Designing a minibinder for a Trichocoleus PAS domain

The target is a PAS domain-containing protein from an unclassified Trichocoleus.

Target sequence: MMTLQELTTTTDVPVLITDHQGFITFVNSAFQATFGWQSEEILGQPLTVVIPTSYHDSHHLGFARFTLTEQPTIMNHPLRLMAVTQDGREILSEHFITAEQQLGQWMFGAILRPLES

Starting binder: SREERVRELAERIMAVIAYLGLNPPDEVDRLLRDYLKRLARGEEEISDEEFLRRIREAGGEEYDSFIDFLREELREFRRQ

Predicted complex (target, then binder):
């Protein structure tokens, strides 16, 4: 089980972390090398820059009021999503998500593992 | 227990909705809450695929990735 703090020390797989509004607060070197983003280009940007979706309001959690805990949420199955590189290519990737609620707000970490290369 | 497993599923659902940046309309929110409550009690009135179809109808194409995720979670839930 990996916490958000442990993700910040992970070096061998692409990692990103977002705040409660879905803005990227951390990327590791593996993420930058794999997807071509430099940290100054991607820090502070919304997660949707990397993950193409049709919806852009990531701070709304309409269903989240159903059940909340302070313990990390560990995904049993990754999401299979396209991740967008800095030069605009889409790479199908597995997204293993950790979510923690800290001080009443969700924060998200993900390991992004490319499936095609 | 089944109730604990559904609570864990609900937590994963909430995390994915947030990660994808989705803002469920009232009908999607109601469909999710109702289905999970019935699932916890073993009282489902519709199949998993009909449930997912209703989510897609109410939420539109932006829910396709969420629906794929949810389909796999429900398959795993029923294997246990």
């Amino acid at each position: 089980m990996m916490t958000l703090q442990e993700l910040t020390t992970t070096t061998d797989v692409p990692v990103l972390i977002t705040d409660h509004q879905g803005f990227i607060t951390f990327v590791n070197s593996a993420f930058q090398a794999t997807f071509g983003w430099q940290s100054e280009e991607i820090l502070g940007q919304p997660l949707t820059v990397v993950i193409p979706t049709s919806y852009h309001d990531s701070h709304h959690l309409g269903f989240a009021r159903f059940t909340l805990t302070e313990q990390p949420t560990i995904m049993n199955h990754p999401l299979r999503l396209m991740a967008v590189t800095q030069d605009g290519r889409e790479i199908l990737s597995e997204h293993f998500i950790t979510a923690e609620q800290q001080l009443g707000q969700w924060m998200f970490g993900a390991i992004l593992r490319p499936l095609e290369s | 227990s089944r109730e604990e497993r559904v609570r864990e599923l609900a937590e994963r659902i909430m995390a994915v909705i947030a990660y994808l940046g989705l803002n469920p309309p009232d009908e999607v929110d109601r469909l999710l809450r109702d289905y999970l409550k019935r699932l916890a009690r073993g009282e489902e009135e519709i199949s998993d695929e009909e449930f997912l179809r209703r989510i897609r109808e109410a939420g539109g194409e932006e829910y396709d990735s969420f629906i794929d995720f949810l389909r796999e979670e429900l398959r795993e839930f029923r294997r246990q």

All structures and binding effects here are predicted by computer; none is measured in a laboratory.

Q: Does E72D give the starting binder better affinity for the target?

A: No, predicted affinity is about equal. On binder helix 4, E72 only grazes target H77, while the shorter aspartate rests against it and forms a salt bridge with target R80. Exposed charge pairs often add little, which may apply here. The starting design remains the running best.

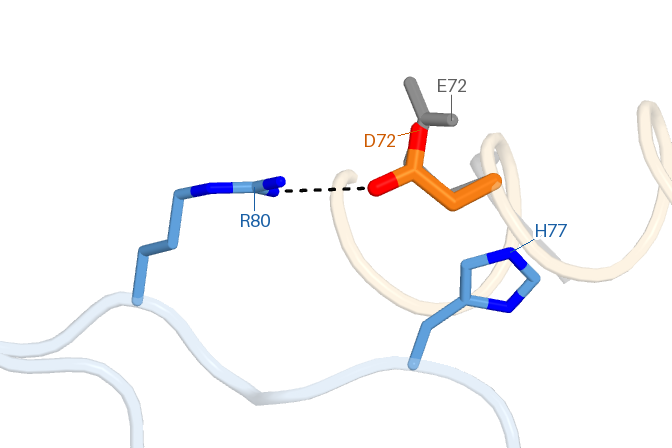
E72D beside target H77 and R80, with the old side chain gray, the new one orange and target residues blue. The close-ups each come from a single predicted structure, whose polar contacts are dashed; the text counts only contacts that most of the models share.

Q: Does the F69L design still hold onto the target as well as before?

A: No, it is predicted to hold on far less well. F69, on helix 4, lies against target M75 and L79; with leucine, the binder finds no reliable placement. Leucine is probably too small to cover this hydrophobic patch, and the swap is dropped.

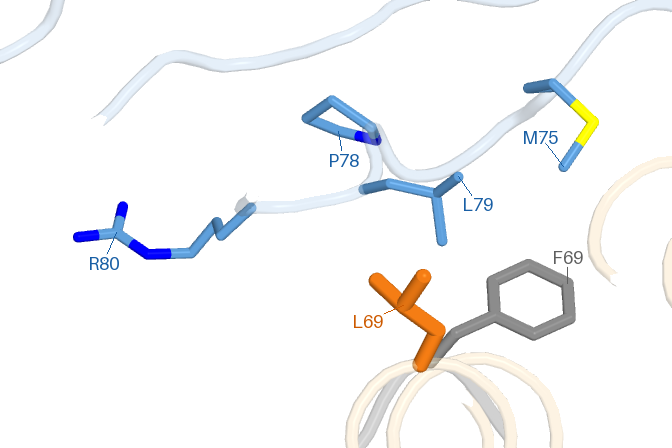
F69L laid onto the earlier design's pose, near target M75, P78, L79 and R80.

Q: Is it true that L20I with S65P would leave binding unaffected?

A: No, predicted binding rises. On helix 1, L20 meets target L81, and isoleucine reaches target L79 too. On helix 4, proline settles against target L81, which serine only brushed. Binder Y19 also gains target F108. Fuller nonpolar packing may explain the gain, though neither swap can be credited alone. Both enter the running best.

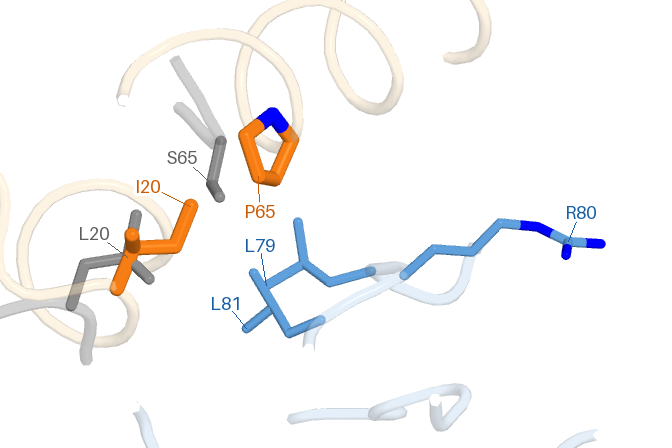
L20I and S65P with target L79, R80 and L81.

Q: Do A15L and V16M together give better affinity than the running best has?

A: No, predicted affinity is much poorer. Beforehand, these helix 1 residues both meet the target, A15 at W106 and V16 at M75 and L79. Afterwards, no dependable complex emerges. Both side chains grow, so either could cause crowding. The pair is discarded.

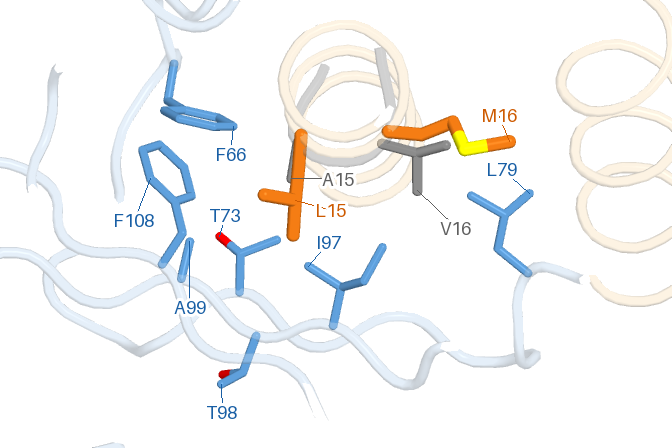
A15L and V16M among target F66, T73, L79, I97 and F108.

Q: Does the Y19L design hold on as well as the running best?

A: No, its modelled hold is far weaker. Y19 extends from helix 1 among target L47, I51, L79, L81, I97, F108 and A110, and hydrogen-bonds to target H95. With leucine, the binder's position is uncertain, plausibly because it can neither fill this pocket nor make that bond. Y19 stays.

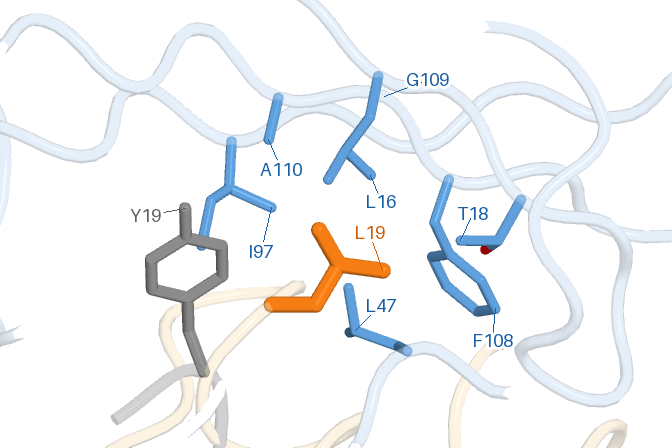
Y19L with target L47, I97, F108 and A110.

Q: Would F69W leave binding unaffected?

A: No, binding is predicted to rise. Phenylalanine contacts target M75 and L79; tryptophan lies against target H77 and L79 and hydrogen-bonds to the H77 backbone. Its larger ring and NH donor seem to suit this spot, although binder Y19 loses target F108. F69W joins the running best.

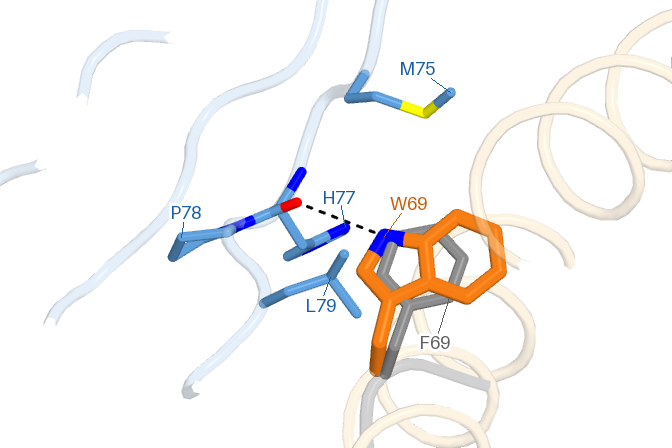
F69W beside target M75, H77, P78 and L79.

Q: Does A15L alone give better affinity than the running best has?

A: Yes, predicted affinity is better. Alanine scarcely reaches target M75 and F108, whereas leucine nestles among target F66, T73, I97, T98, A99 and F108, apparently filling a largely nonpolar hollow. Binder Y19 gains a backbone hydrogen bond to target H59, while binder M14 loses target F63. A15L is kept. This suggests V16M spoiled the earlier pair, though that design also lacked W69.

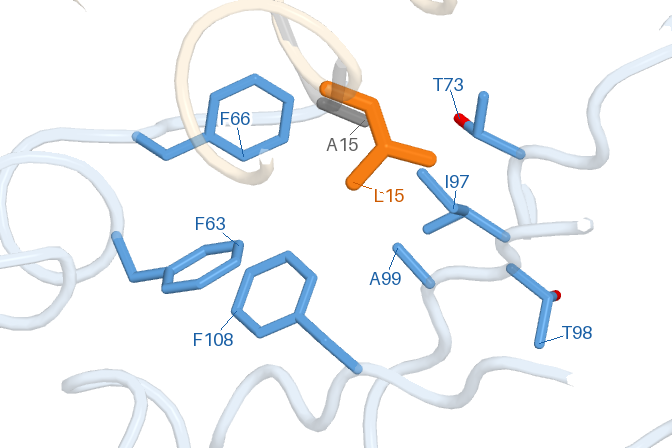
A15L among target F66, T73, I97, T98, A99 and F108.

Q: Does the E62D design still hold on as well as before?

A: Yes, about as well in the prediction. Neither acidic side chain at this helix 4 position makes lasting contact with the target, so length probably matters little. E62 stays.

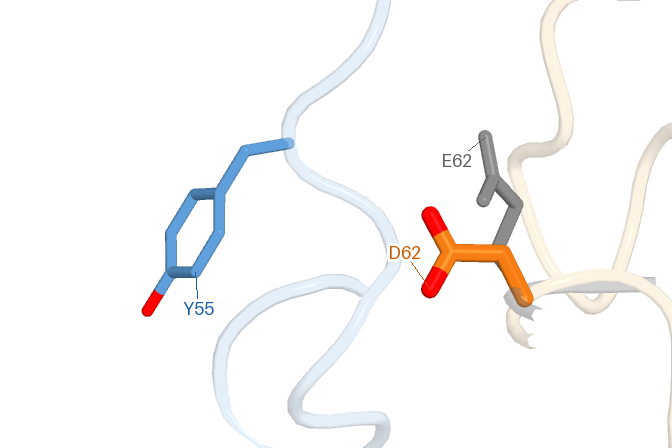
E62D shown with target Y55.

Q: Is it true that Y19A with E72D would leave binding unaffected?

A: No, predicted binding drops sharply. In the running best, Y19 fills its pocket and bonds to target H95 and H59, while E72 leans on target H77. The new design has no convincing bound arrangement. Since E72D alone changed little earlier, losing the tyrosine is the likelier cause. Neither swap is kept.

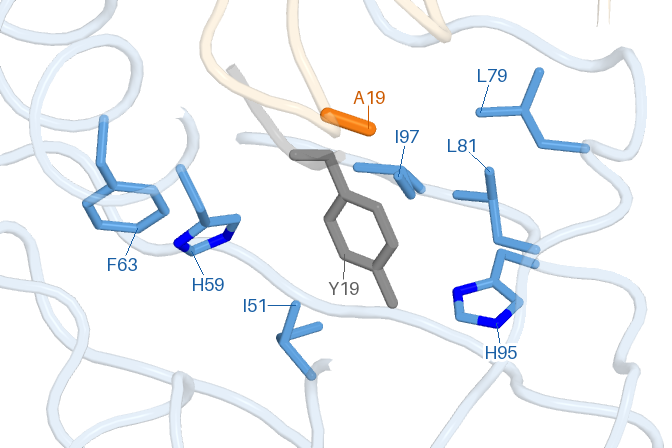
Y19A among target I51, H59, F63, L79, L81, H95 and I97.

Q: Does G21Y improve on the affinity of the running best?

A: No, predicted affinity is poorer. This binder loop glycine skims target Y55 and H59. Tyrosine reaches target T48 instead, and binder Y19 loses both its backbone bond to target H59 and its contact with target L81. A bulkier, less flexible loop may unsettle Y19. Glycine stays.

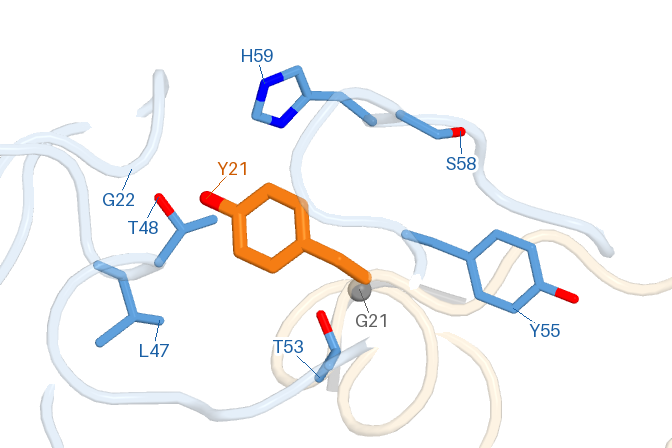
G21Y near target T48, Y55 and H59.

Q: Does the design with Y19K and E62M hold on as well as before?

A: No, it is expected to hold on far less well. Y19 occupies the pocket and E62 has no steady partner; after the swaps, the binder cannot be placed reliably. Putting lysine's charge into a mostly hydrophobic pocket is the probable problem, though the swaps are not separated. Both are dropped.

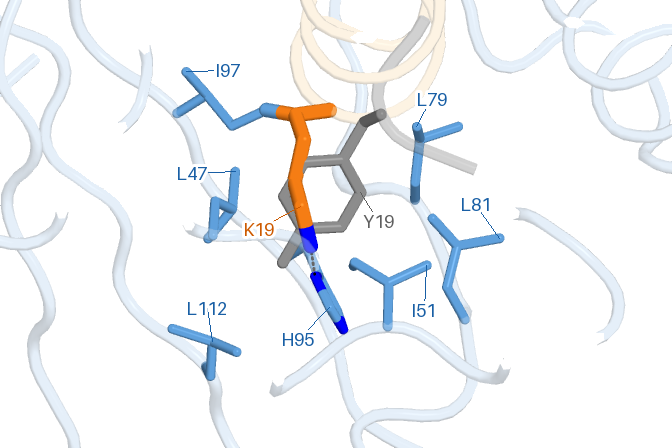
Y19K among target L47, I51, L79, L81, H95 and I97.

Q: Would M14F leave binding unaffected?

A: Yes, predicted binding is essentially unaffected. Either side chain on helix 1 rests against target F66. Binder I20 trades target L81 for Y55, and binder Y19 loses target I51 and L81, shifts with no evident net effect. M14 stays.

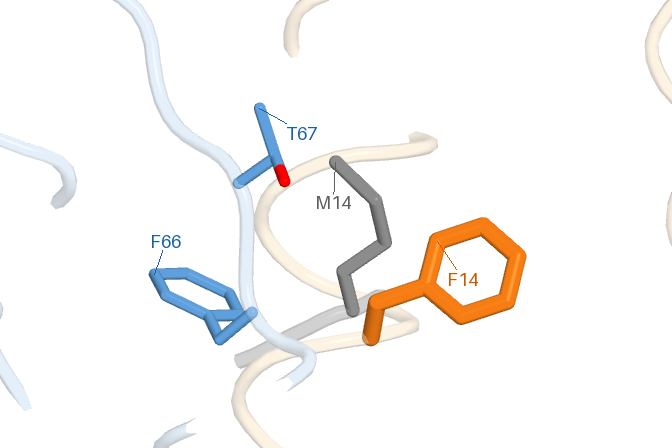
M14F beside target F66 and T67.

Q: Do the binder swaps L15A and F66W give better affinity than the running best has?

A: No, computed affinity is poorer. Alanine vacates leucine's hollow and only brushes target M75 and F108. Binder position 66, on helix 4, hardly reaches target L79 with either ring, and binder W69 loses its contact with target M75. Undoing A15L probably explains the decline, though F66W may contribute. Neither swap is kept.

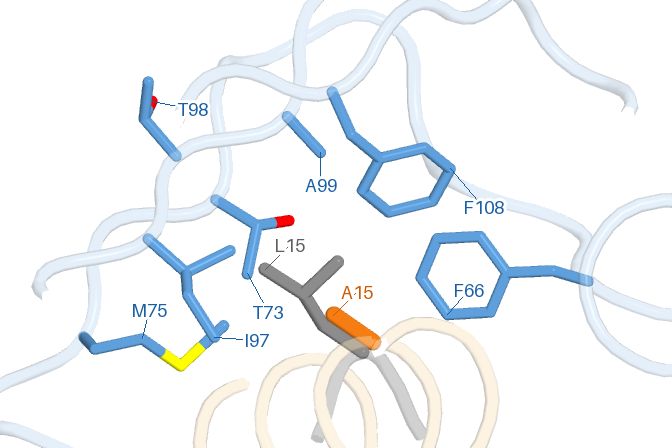
L15A among target F66, T73, M75, I97 and F108.

Q: Does the W69R design still hold onto the target as well?

A: No, its predicted hold is far weaker. Tryptophan covers target M75, H77 and L79 and bonds to the H77 backbone; arginine yields no trustworthy complex. Arginine can also donate hydrogen bonds, so this result and F69L suggest the site needs a broad aromatic face. W69 stays.

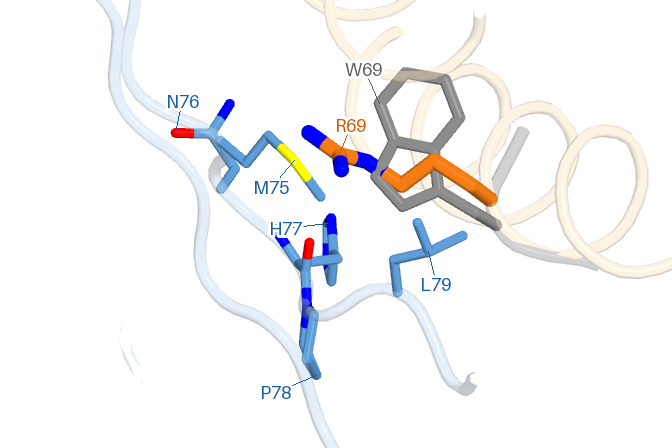
W69R laid onto the earlier design's pose, near target M75, H77 and L79.

Q: Is it true that N23I would leave binding unaffected?

A: Yes, modelled binding is essentially unchanged. The binder's loop asparagine has no stable target contact, while isoleucine meets target Y55 and S58. The contacts do not explain why this brings no gain. N23 stays.

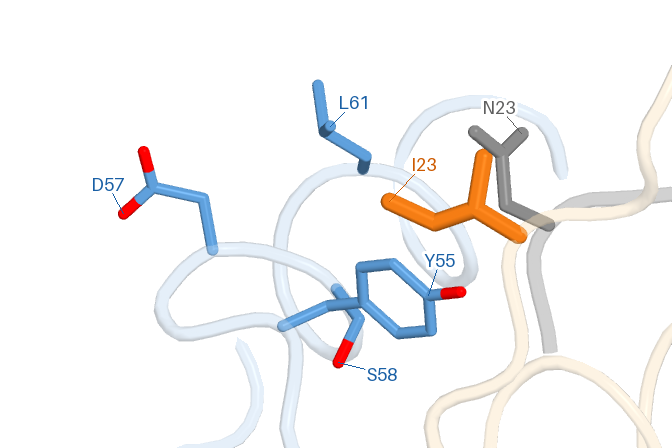
N23I near target Y55, D57, S58 and L61.

Q: Does A18L give better affinity than the running best has?

A: No, predicted affinity is about equal. On helix 1, alanine sits against target G62 and F63, and leucine against F63 only. Binder L15 loses target T73, and binder Y19 loses its backbone bond to target H59. The added bulk seems tolerated without helping, and A18 stays.

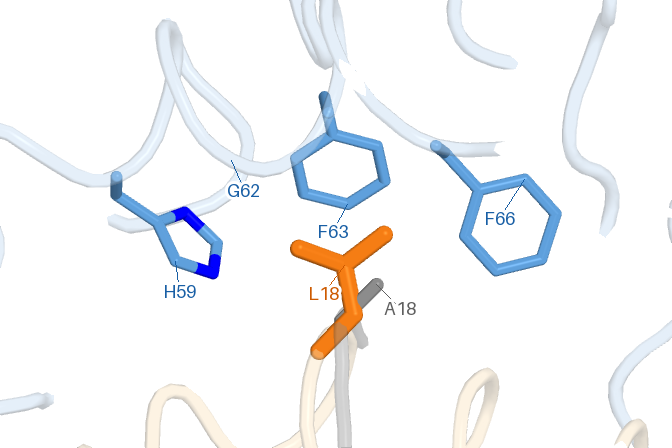
A18L beside target H59, G62, F63 and F66.

The best design overall carries A15L, L20I, S65P and F69W, and is predicted to bind far better than the starting one.

Final binder: SREERVRELAERIMLVIAYIGLNPPDEVDRLLRDYLKRLARGEEEISDEEFLRRIREAGGEEYDPFIDWLREELREFRRQ

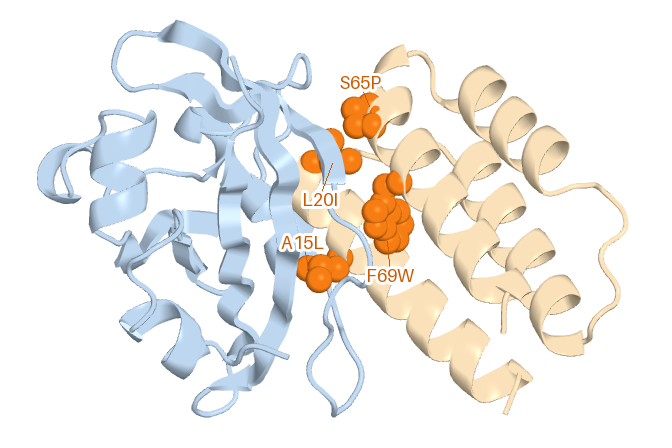
The final complex, with the target pale blue, the binder pale orange and side chains that differ from the start as orange spheres.

The predictions favor a mostly hydrophobic interface carried by binder helices 1 and 4. They favor tyrosine at 19, filling the target's pocket and bonding to its H95; leucine at 15, in the hollow by target F66, I97 and F108; and an aromatic at 69, preferably tryptophan, which covers target M75 and L79 and bonds to the H77 backbone. Binder I20 and P65 are favored as a pair, beside target L79 and L81.

The swaps tried at binder positions 14, 18, 23, 62 and 72 offer no predicted gain, even when they add contacts. The predictions argue against small, aliphatic or charged replacements at 19, leucine or arginine at 69, and a bulky ring at G21. Less certainly, because it appears only in a pair, they also disfavor methionine in place of V16.